# Antibody Fv design against an HTH luxR-type domain

The starting design is an antibody Fv that sits on its target mainly through the light chain (LC), with a small contribution from CDR-H3 of the heavy chain (HC). The target is an HTH luxR-type domain-containing protein from Bacillota, or possibly one domain of it.

Target: MSTYRPEKILDRLTPREIELLQKLVQSQSMKELAKELYISERTLYNHLTNIYSKLDASNLIEAYNKAMELGYINPVM

Starting design: VH: QVQLQESGPGLVAPSQSLSITCTVSGFSLTDYGVNWVRQPPGKGLEWLGMIRAGGSTAYNSALKSRLSISKDNSKSQVFLKMNSLHTDDTARYYCARADGPSFDYWGQGTTVTVSS VL: DIVLTQSPASLSASVGETVTITCRASGNIISILAWYQQKQGKSPQLLVYYASNLADGVPSRFSGSGSGTQYSLKINSLQPDDFGSYYCQHNDGTATFGGGTKLEIK

Modelled complex:
Amino acid sequence: MSTYRPEKILDRLTPREIELLQKLVQSQSMKELAKELYISERTLYNHLTNIYSKLDASNLIEAYNKAMELGYINPVM
Amino acid sequence: QVQLQESGPGLVAPSQSLSITCTVSGFSLTDYGVNWVRQPPGKGLEWLGMIRAGGSTAYNSALKSRLSISKDNSKSQVFLKMNSLHTDDTARYYCARADGPSFDYWGQGTTVTVSS
Amino acid sequence: DIVLTQSPASLSASVGETVTITCRASGNIISILAWYQQKQGKSPQLLVYYASNLADGVPSRFSGSGSGTQYSLKINSLQPDDFGSYYCQHNDGTATFGGGTKLEIK
Repeated sequence: MSTYRPEKILDRLTPREIELLQKLVQSQSMKELAKELYISERTLYNHLTNIYSKLDASNLIEAYNKAMELGYINPVM
Repeated sequence: QVQLQESGPGLVAPSQSLSITCTVSGFSLTDYGVNWVRQPPGKGLEWLGMIRAGGSTAYNSALKSRLSISKDNSKSQVFLKMNSLHTDDTARYYCARADGPSFDYWGQGTTVTVSS
Repeated sequence: DIVLTQSPASLSASVGETVTITCRASGNIISILAWYQQKQGKSPQLLVYYASNLADGVPSRFSGSGSGTQYSLKINSLQPDDFGSYYCQHNDGTATFGGGTKLEIK
């Protein structure tokens, strides 16, 4: 998961978590994304909820917006 | 075997508080979250809130100011508290185990009537 | 907040018929959708999770489908035990239910 750092880690995303969040907001189906990534739907959902916890977000759109505010994600195009 | 059972007061007066206990067995509260759902007589299901395995909570935004969910992992109990009751809060109250986003096991529910 | 709109609100059908119940989301829910059956006087029971996966013990005549904002529950060859109410549900950290569909015997 995360690596050690001197400050509290409340909102640090890994590169994989950033990629997952971007793909999730663009996807129509969690099942199809899970297949693309070679993981189960349960594993993908666990990643999603962990991202929410790190960003202190309650849903996918809020998480995406917070990630943009924090500089993890740039707007598409 | 997974079981959940709700225990509540039955009859409560308006403006008072509701306390319901969900006692679980067959799984650990450190492994699964528990959700609260209510159903007024003859009406549909309304999600109230949840407590995750790690202890964080989430609530229905329309009810958030009146709700509190907590648990005692060692007693296998989850607690729902709702303040400032109205007659509209009359319903059957369920607790349910979550496995990911879905509620795979439900209690039988306990009826709470809010009446003078 | 996501709103789920189920249709129809009620439905009459005969044993042996095939019925379809729909659930429309107010925004993309990426197939994070469950279906529940509730028989009169009983607790809800999970039928389908992640839009299309059958829960353990659910007969194969039930099937879920959909993506994005549009989802369906199909019940082939209705049995007497299938009559009751059906609810869709989304959960991405906060949950919401559809308004329900009452399936009655014709």

All structures and effects on binding described here come from computation, and none is measured. Numbering is sequential along each chain, and residues without an HC or LC label belong to the target.

CDR-L1 lies along S27 to M30, with LC I30 also reaching L24. CDR-L2 hydrogen-bonds to K31 and E41, and CDR-L3 extends toward Y52 and N59. LC I32, LC Y50 and HC P101 gather around Y45, while HC D99 forms a salt bridge with R42. Each round is built on and compared with the parent, the best design so far.

## Round 1: HC P101T

Threonine replaces the CDR-H3 proline that rests against Y45. The result is a predicted loss, and the parent stays. The variant cannot be placed reliably on the target, so any reason is tentative: the proline ring may help hold the loop in shape.

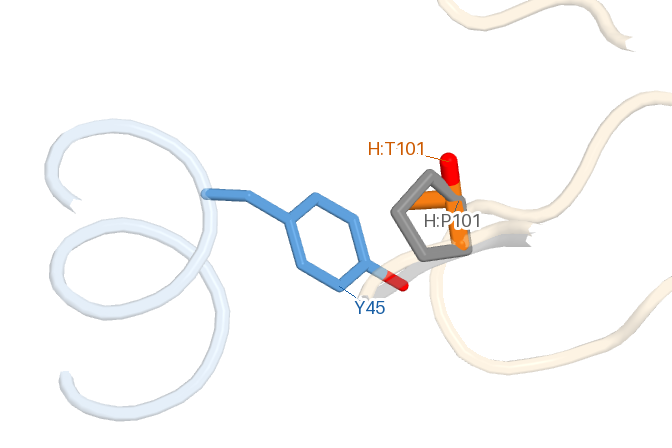
HC P101T near Y45, overlaid on the parent's pose, with the old side chain gray, the new one orange and target residues blue. These views use one predicted model apiece and draw its polar contacts as dashes; only those that persist from model to model count as bonds in the text.

## Round 2: LC N53I

LC N53, in CDR-L2, hydrogen-bonds to K31 and E41. Isoleucine here is predicted to impair binding and is dropped. No dependable pose emerges, but a hydrocarbon side chain cannot supply those hydrogen bonds and probably suits the charged neighbours poorly.

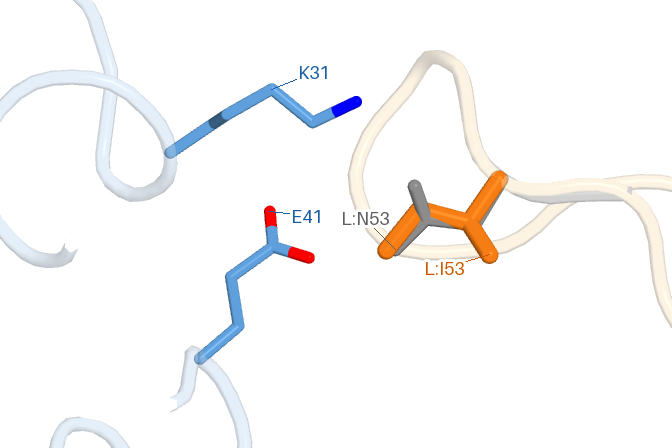
LC N53I near K31 and E41, overlaid on the parent's pose.

## Round 3: LC S31D and LC N91S

LC S31, in CDR-L1, touches S29, and LC N91, in CDR-L3, bonds through its backbone to Y45. Replacing them with aspartate and serine gives a predicted gain, and both carry forward.

LC D31 hydrogen-bonds to S29 and the backbone of M30 and K31. LC S91 only grazes Y45, and LC I30 and LC S67 lose contact with L24 and Q28, respectively. The aspartate plausibly caps the helix beginning at M30, whose exposed NH groups suit a carboxylate, although this round cannot separate the two replacements.

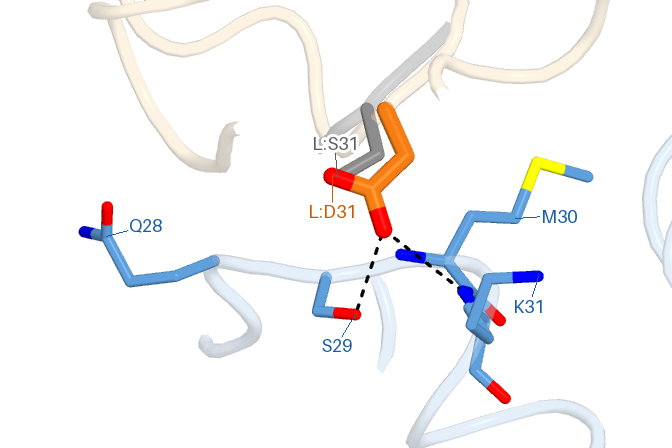
LC S31D beside Q28, S29, M30 and K31.

## Round 4: LC Y50W

Tryptophan replaces the CDR-L2 tyrosine lying against M30 and E41. This is predicted to impair binding, so tyrosine remains. The larger ring keeps both contacts and adds Y45, while LC I30 trades Q28 for M30. The extra bulk may disturb the neighbouring fit.

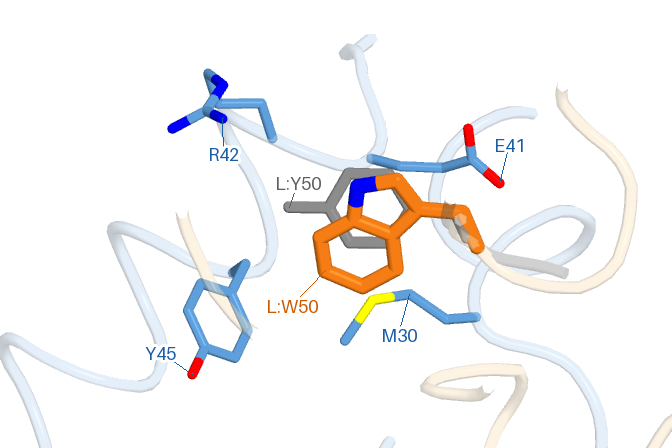
LC Y50W among M30, E41, R42 and Y45.

## Round 5: LC D92Y

LC D92, in CDR-L3, touches N59 and hydrogen-bonds to Y52 and the L60 backbone. Tyrosine in its place brings a predicted gain and joins the parent.

The pose shifts. LC Y92 lies against L60 and I61 and forms backbone-to-backbone hydrogen bonds with both. CDR-H2 arrives, with HC M50 on S58 and HC R52 on D56 and A57. CDR-H3 lets go of R42 and Y45, and LC I30 loses its backbone bond to M30. An aromatic ring probably suits the hydrophobic L60 and I61 well enough to favor this new seating.

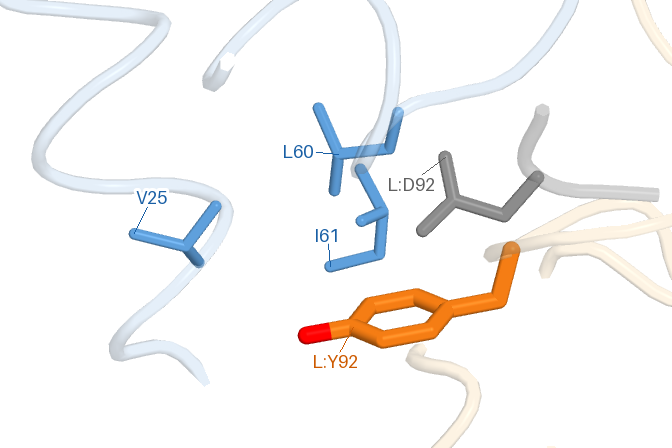
LC D92Y near V25, L60 and I61, with the old binder laid onto the new pose.

## Round 6: LC Y50W and LC G93Y

LC Y50 now contacts M30 and Y45, while the backbone of LC G93, in CDR-L3, bonds to N59. Enlarging them to tryptophan and tyrosine produces a large predicted loss, and neither is kept.

LC W50 adds L44 and L48, LC Y93 meets I61, and CDR-H3 returns to Y45. However, CDR-L1 loses contacts with L24 and S27, and HC S56 loses its bond to D56. The two rings may gain local contact at the expense of the wider fit.

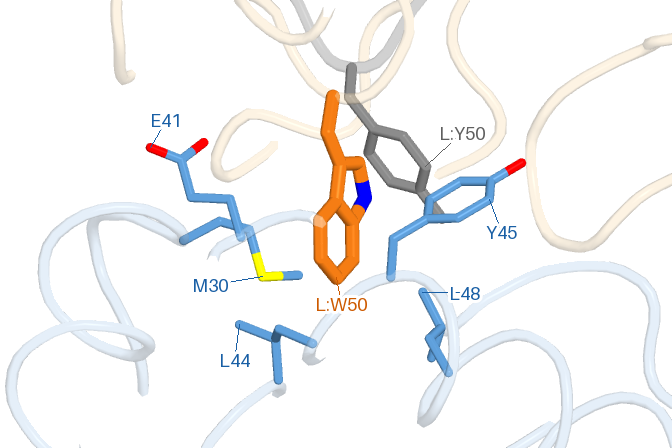
LC Y50W among M30, E41, L44, Y45 and L48.

## Round 7: LC G93S

The same glycine, bonded to N59, becomes serine. This replacement is predicted to improve binding and carries forward. LC S93 keeps the backbone bond and touches I61, while LC I30 gains L60. A small side chain seems to add contact without crowding the loop.

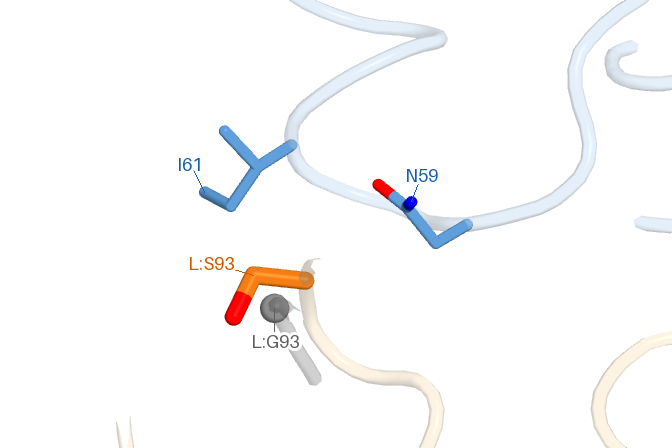
LC G93S beside N59 and I61.

## Round 8: LC D31S

LC D31 bonds to S29 and the backbone of M30 and K31, and here also forms a salt bridge with K31. Restoring serine causes a large predicted loss, so aspartate stays.

Serine only brushes S29 and M30. LC I32 also loses M30, and HC S56 loses a backbone bond to D56. Tested alone, this position shows the aspartate's value and supports the capping interpretation.

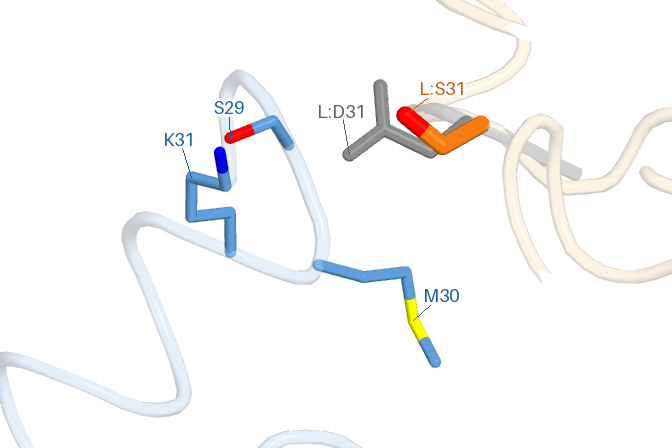
LC D31S beside S29, M30 and K31.

## Round 9: HC G54K and HC G100E

HC G54, in CDR-H2, bonds through its backbone to D56, and HC G100, in CDR-H3, scarcely reaches S58. With lysine and glutamate in their places there is a predicted gain, making this the new parent.

HC K54 bonds to the S53 backbone, and HC E100 settles against Y52 and S58. Backbone bonds from HC S56 to D56 and LC S93 to N59 disappear. The longer side chains probably span gaps that glycine leaves open, but their separate contributions are unknown.

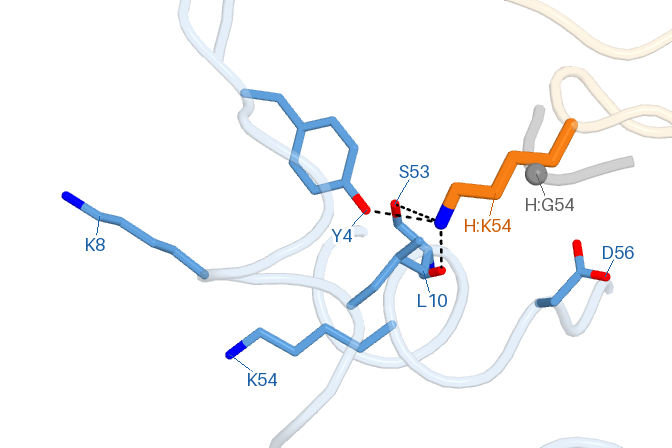
HC G54K near target residues including L10, S53, K54 and D56.

## Round 10: LC D31P

Proline replaces the aspartate bonded to S29, M30 and K31. A large predicted loss follows, and the parent is retained. The pose is uncertain, but proline's side chain cannot cap the helix and may also distort CDR-L1.

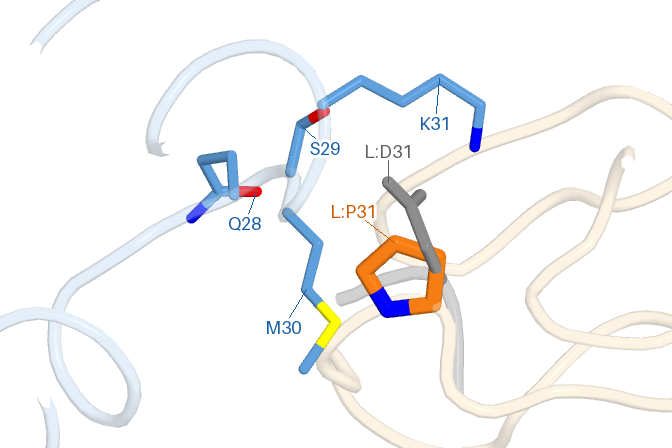
LC D31P near Q28 to K31, overlaid on the parent's pose.

## Round 11: LC Y50D

The ring of LC Y50 leans on M30 and Y45. Exchanging it for aspartate is predicted to impair binding severely, so tyrosine stays. There is no trustworthy pose to inspect, though a short, charged group is probably a poor partner for methionine and an aromatic ring.

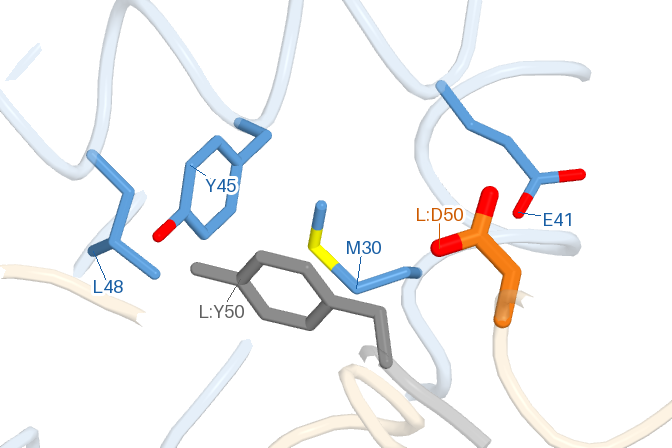
LC Y50D among M30, E41, Y45 and L48.

## Round 12: HC S56P

HC S56, in CDR-H2, hydrogen-bonds to the target's D56. Proline here gives a predicted loss and is not kept. It still touches D56 but has no hydrogen-bond donor, which likely accounts for the difference.

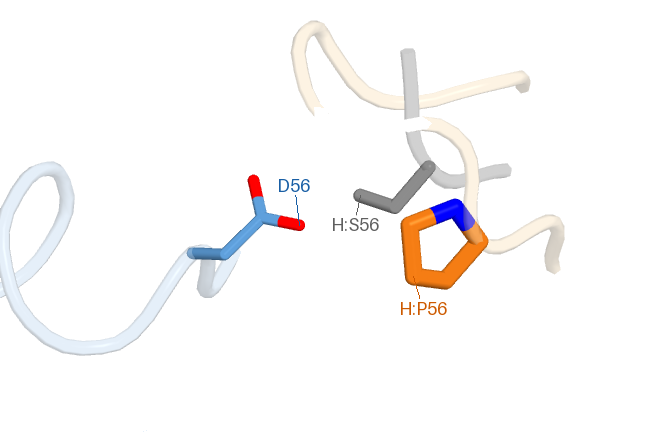
HC S56P beside the target's D56.

## Round 13: HC K54Y and LC S93P

Tyrosine replaces the lysine bonded to the S53 backbone, and proline replaces the serine touching I61. Together they bring a large predicted loss, and both are discarded.

HC Y54 finds no stable contact, and LC P93 moves to S58. The pose shifts, returning CDR-H3 to R42 and Y45 while CDR-H2 loses contacts along D56 to S58. Either replacement could be upsetting the seating reached in round 5.

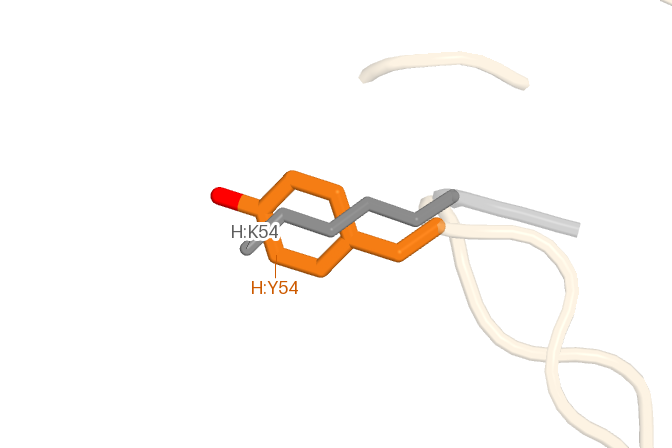
HC K54Y, with the old binder laid onto the new pose.

## Round 14: HC R52K and HC E100I

HC R52 lies along D56 to S58, hydrogen-bonds to S58 and forms a salt bridge with E62, close to the like charge of K66. HC E100 touches Y52 and S58. Replacing them with lysine and isoleucine leaves predicted binding essentially unchanged, and the parent stays.

HC K52 keeps the salt bridge, remains near K66 and bonds to the D56 backbone. HC I100 covers the same residues as glutamate. The similar contacts suggest that position HC 100 needs bulk more than charge, although opposing effects could cancel.

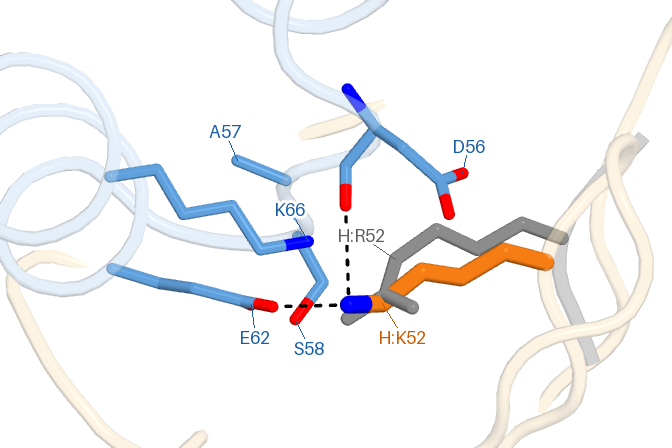
HC R52K near D56, A57, S58, E62 and K66.

## Round 15: LC D31K

Lysine reverses the charge of the aspartate bonded to S29, M30 and K31. It is predicted to impair binding greatly and is dropped. No reliable pose is found, but a positive charge should suit neither the start of the helix nor nearby K31.

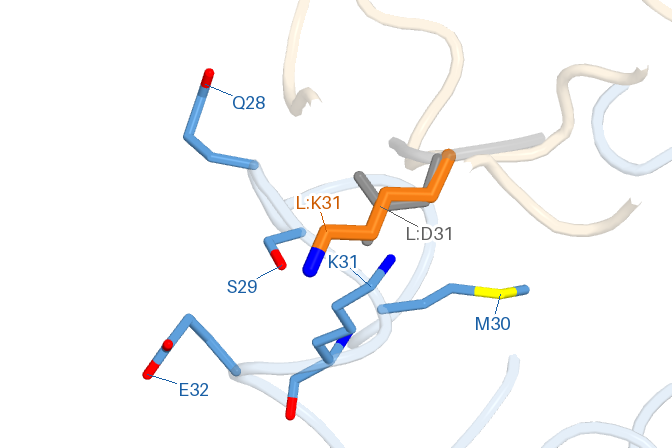
LC D31K near Q28 to E32, overlaid on the parent's pose.

## Round 16: LC D31S and LC Y92D

LC D31, bonded to S29 through K31, and LC Y92, seated on L60 and I61, both revert to their starting residues. The predicted loss is large, and the parent stands.

LC S31 touches S29 and bonds to the Q28 backbone, while LC D92 meets Y52. The pose shifts, with CDR-H3 regaining R42 and Y45 and CDR-H2 losing contacts along D56 to S58. Giving up both the cap and the hydrophobic contact is the likely cause.

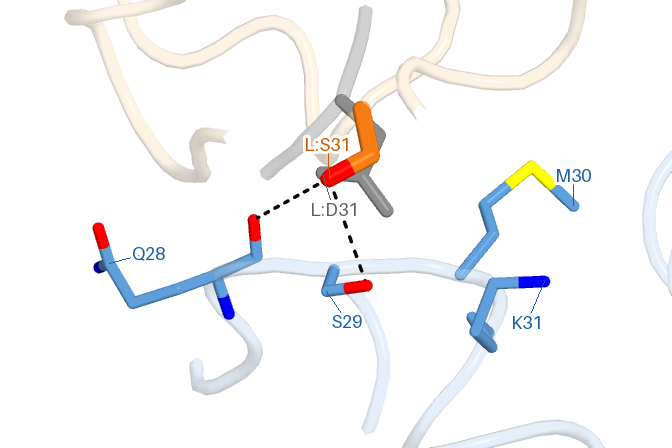
LC D31S beside Q28, S29, M30 and K31.

## Round 17: LC D31W

Tryptophan takes the place of the aspartate that bonds to S29, M30 and K31. The outcome is a large predicted loss, so aspartate remains. The variant's placement is unresolved, but a bulky indole presumably cannot reproduce the carboxylate's hydrogen bonds.

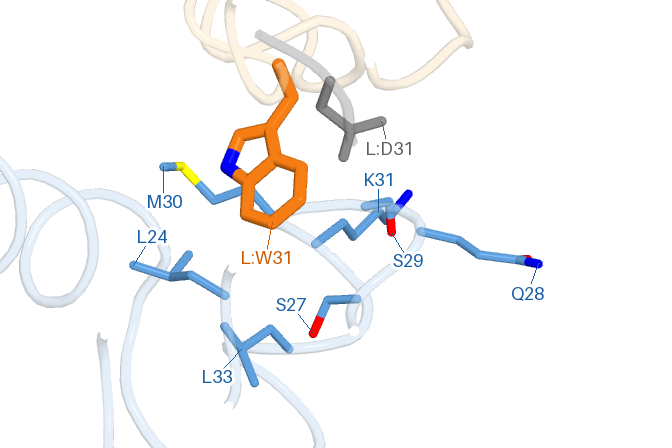
LC D31W near L24, S27 to K31, and L33.

## The final design

The best design is the parent made in round 9, a large predicted gain over the start, with a confidently modelled interface. It carries HC G54K, HC G100E, LC S31D, LC N91S, LC D92Y and LC G93S.

Final design: VH: QVQLQESGPGLVAPSQSLSITCTVSGFSLTDYGVNWVRQPPGKGLEWLGMIRAKGSTAYNSALKSRLSISKDNSKSQVFLKMNSLHTDDTARYYCARADEPSFDYWGQGTTVTVSS VL: DIVLTQSPASLSASVGETVTITCRASGNIIDILAWYQQKQGKSPQLLVYYASNLADGVPSRFSGSGSGTQYSLKINSLQPDDFGSYYCQHSYSTATFGGGTKLEIK

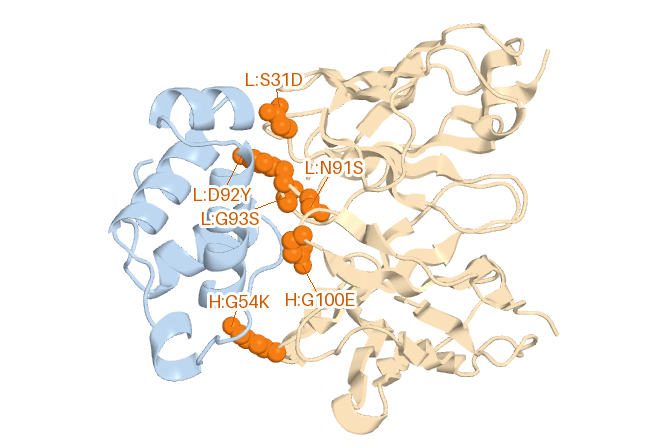
The final complex, with the target pale blue, the binder pale orange and side chains that differ from the start as orange spheres.

## What this target wants from a binder

The predictions most clearly favor aspartate at LC 31, facing S29 and the backbone of M30 and K31. They also favor tyrosine at LC 92 against L60 and I61, a small serine beside it at LC 93, and tyrosine at LC 50 against M30 and Y45. LC I30 and LC I32 add hydrophobic contact with M30 and L60, though neither is varied.

On the heavy chain, the favored design places a hydrogen-bond donor at HC 56 opposite D56. It also has a positive charge at HC 52 near E62, lysine at HC 54 reaching S53, and a side chain at HC 100 covering Y52 and S58, although these three are tested only in paired replacements.

The predictions argue against serine, proline, lysine or tryptophan at LC 31, tryptophan or aspartate at LC 50, and proline at HC 56. They also disfavor changes that recover the R42 salt bridge at the cost of CDR-H2's contacts along D56 to S58.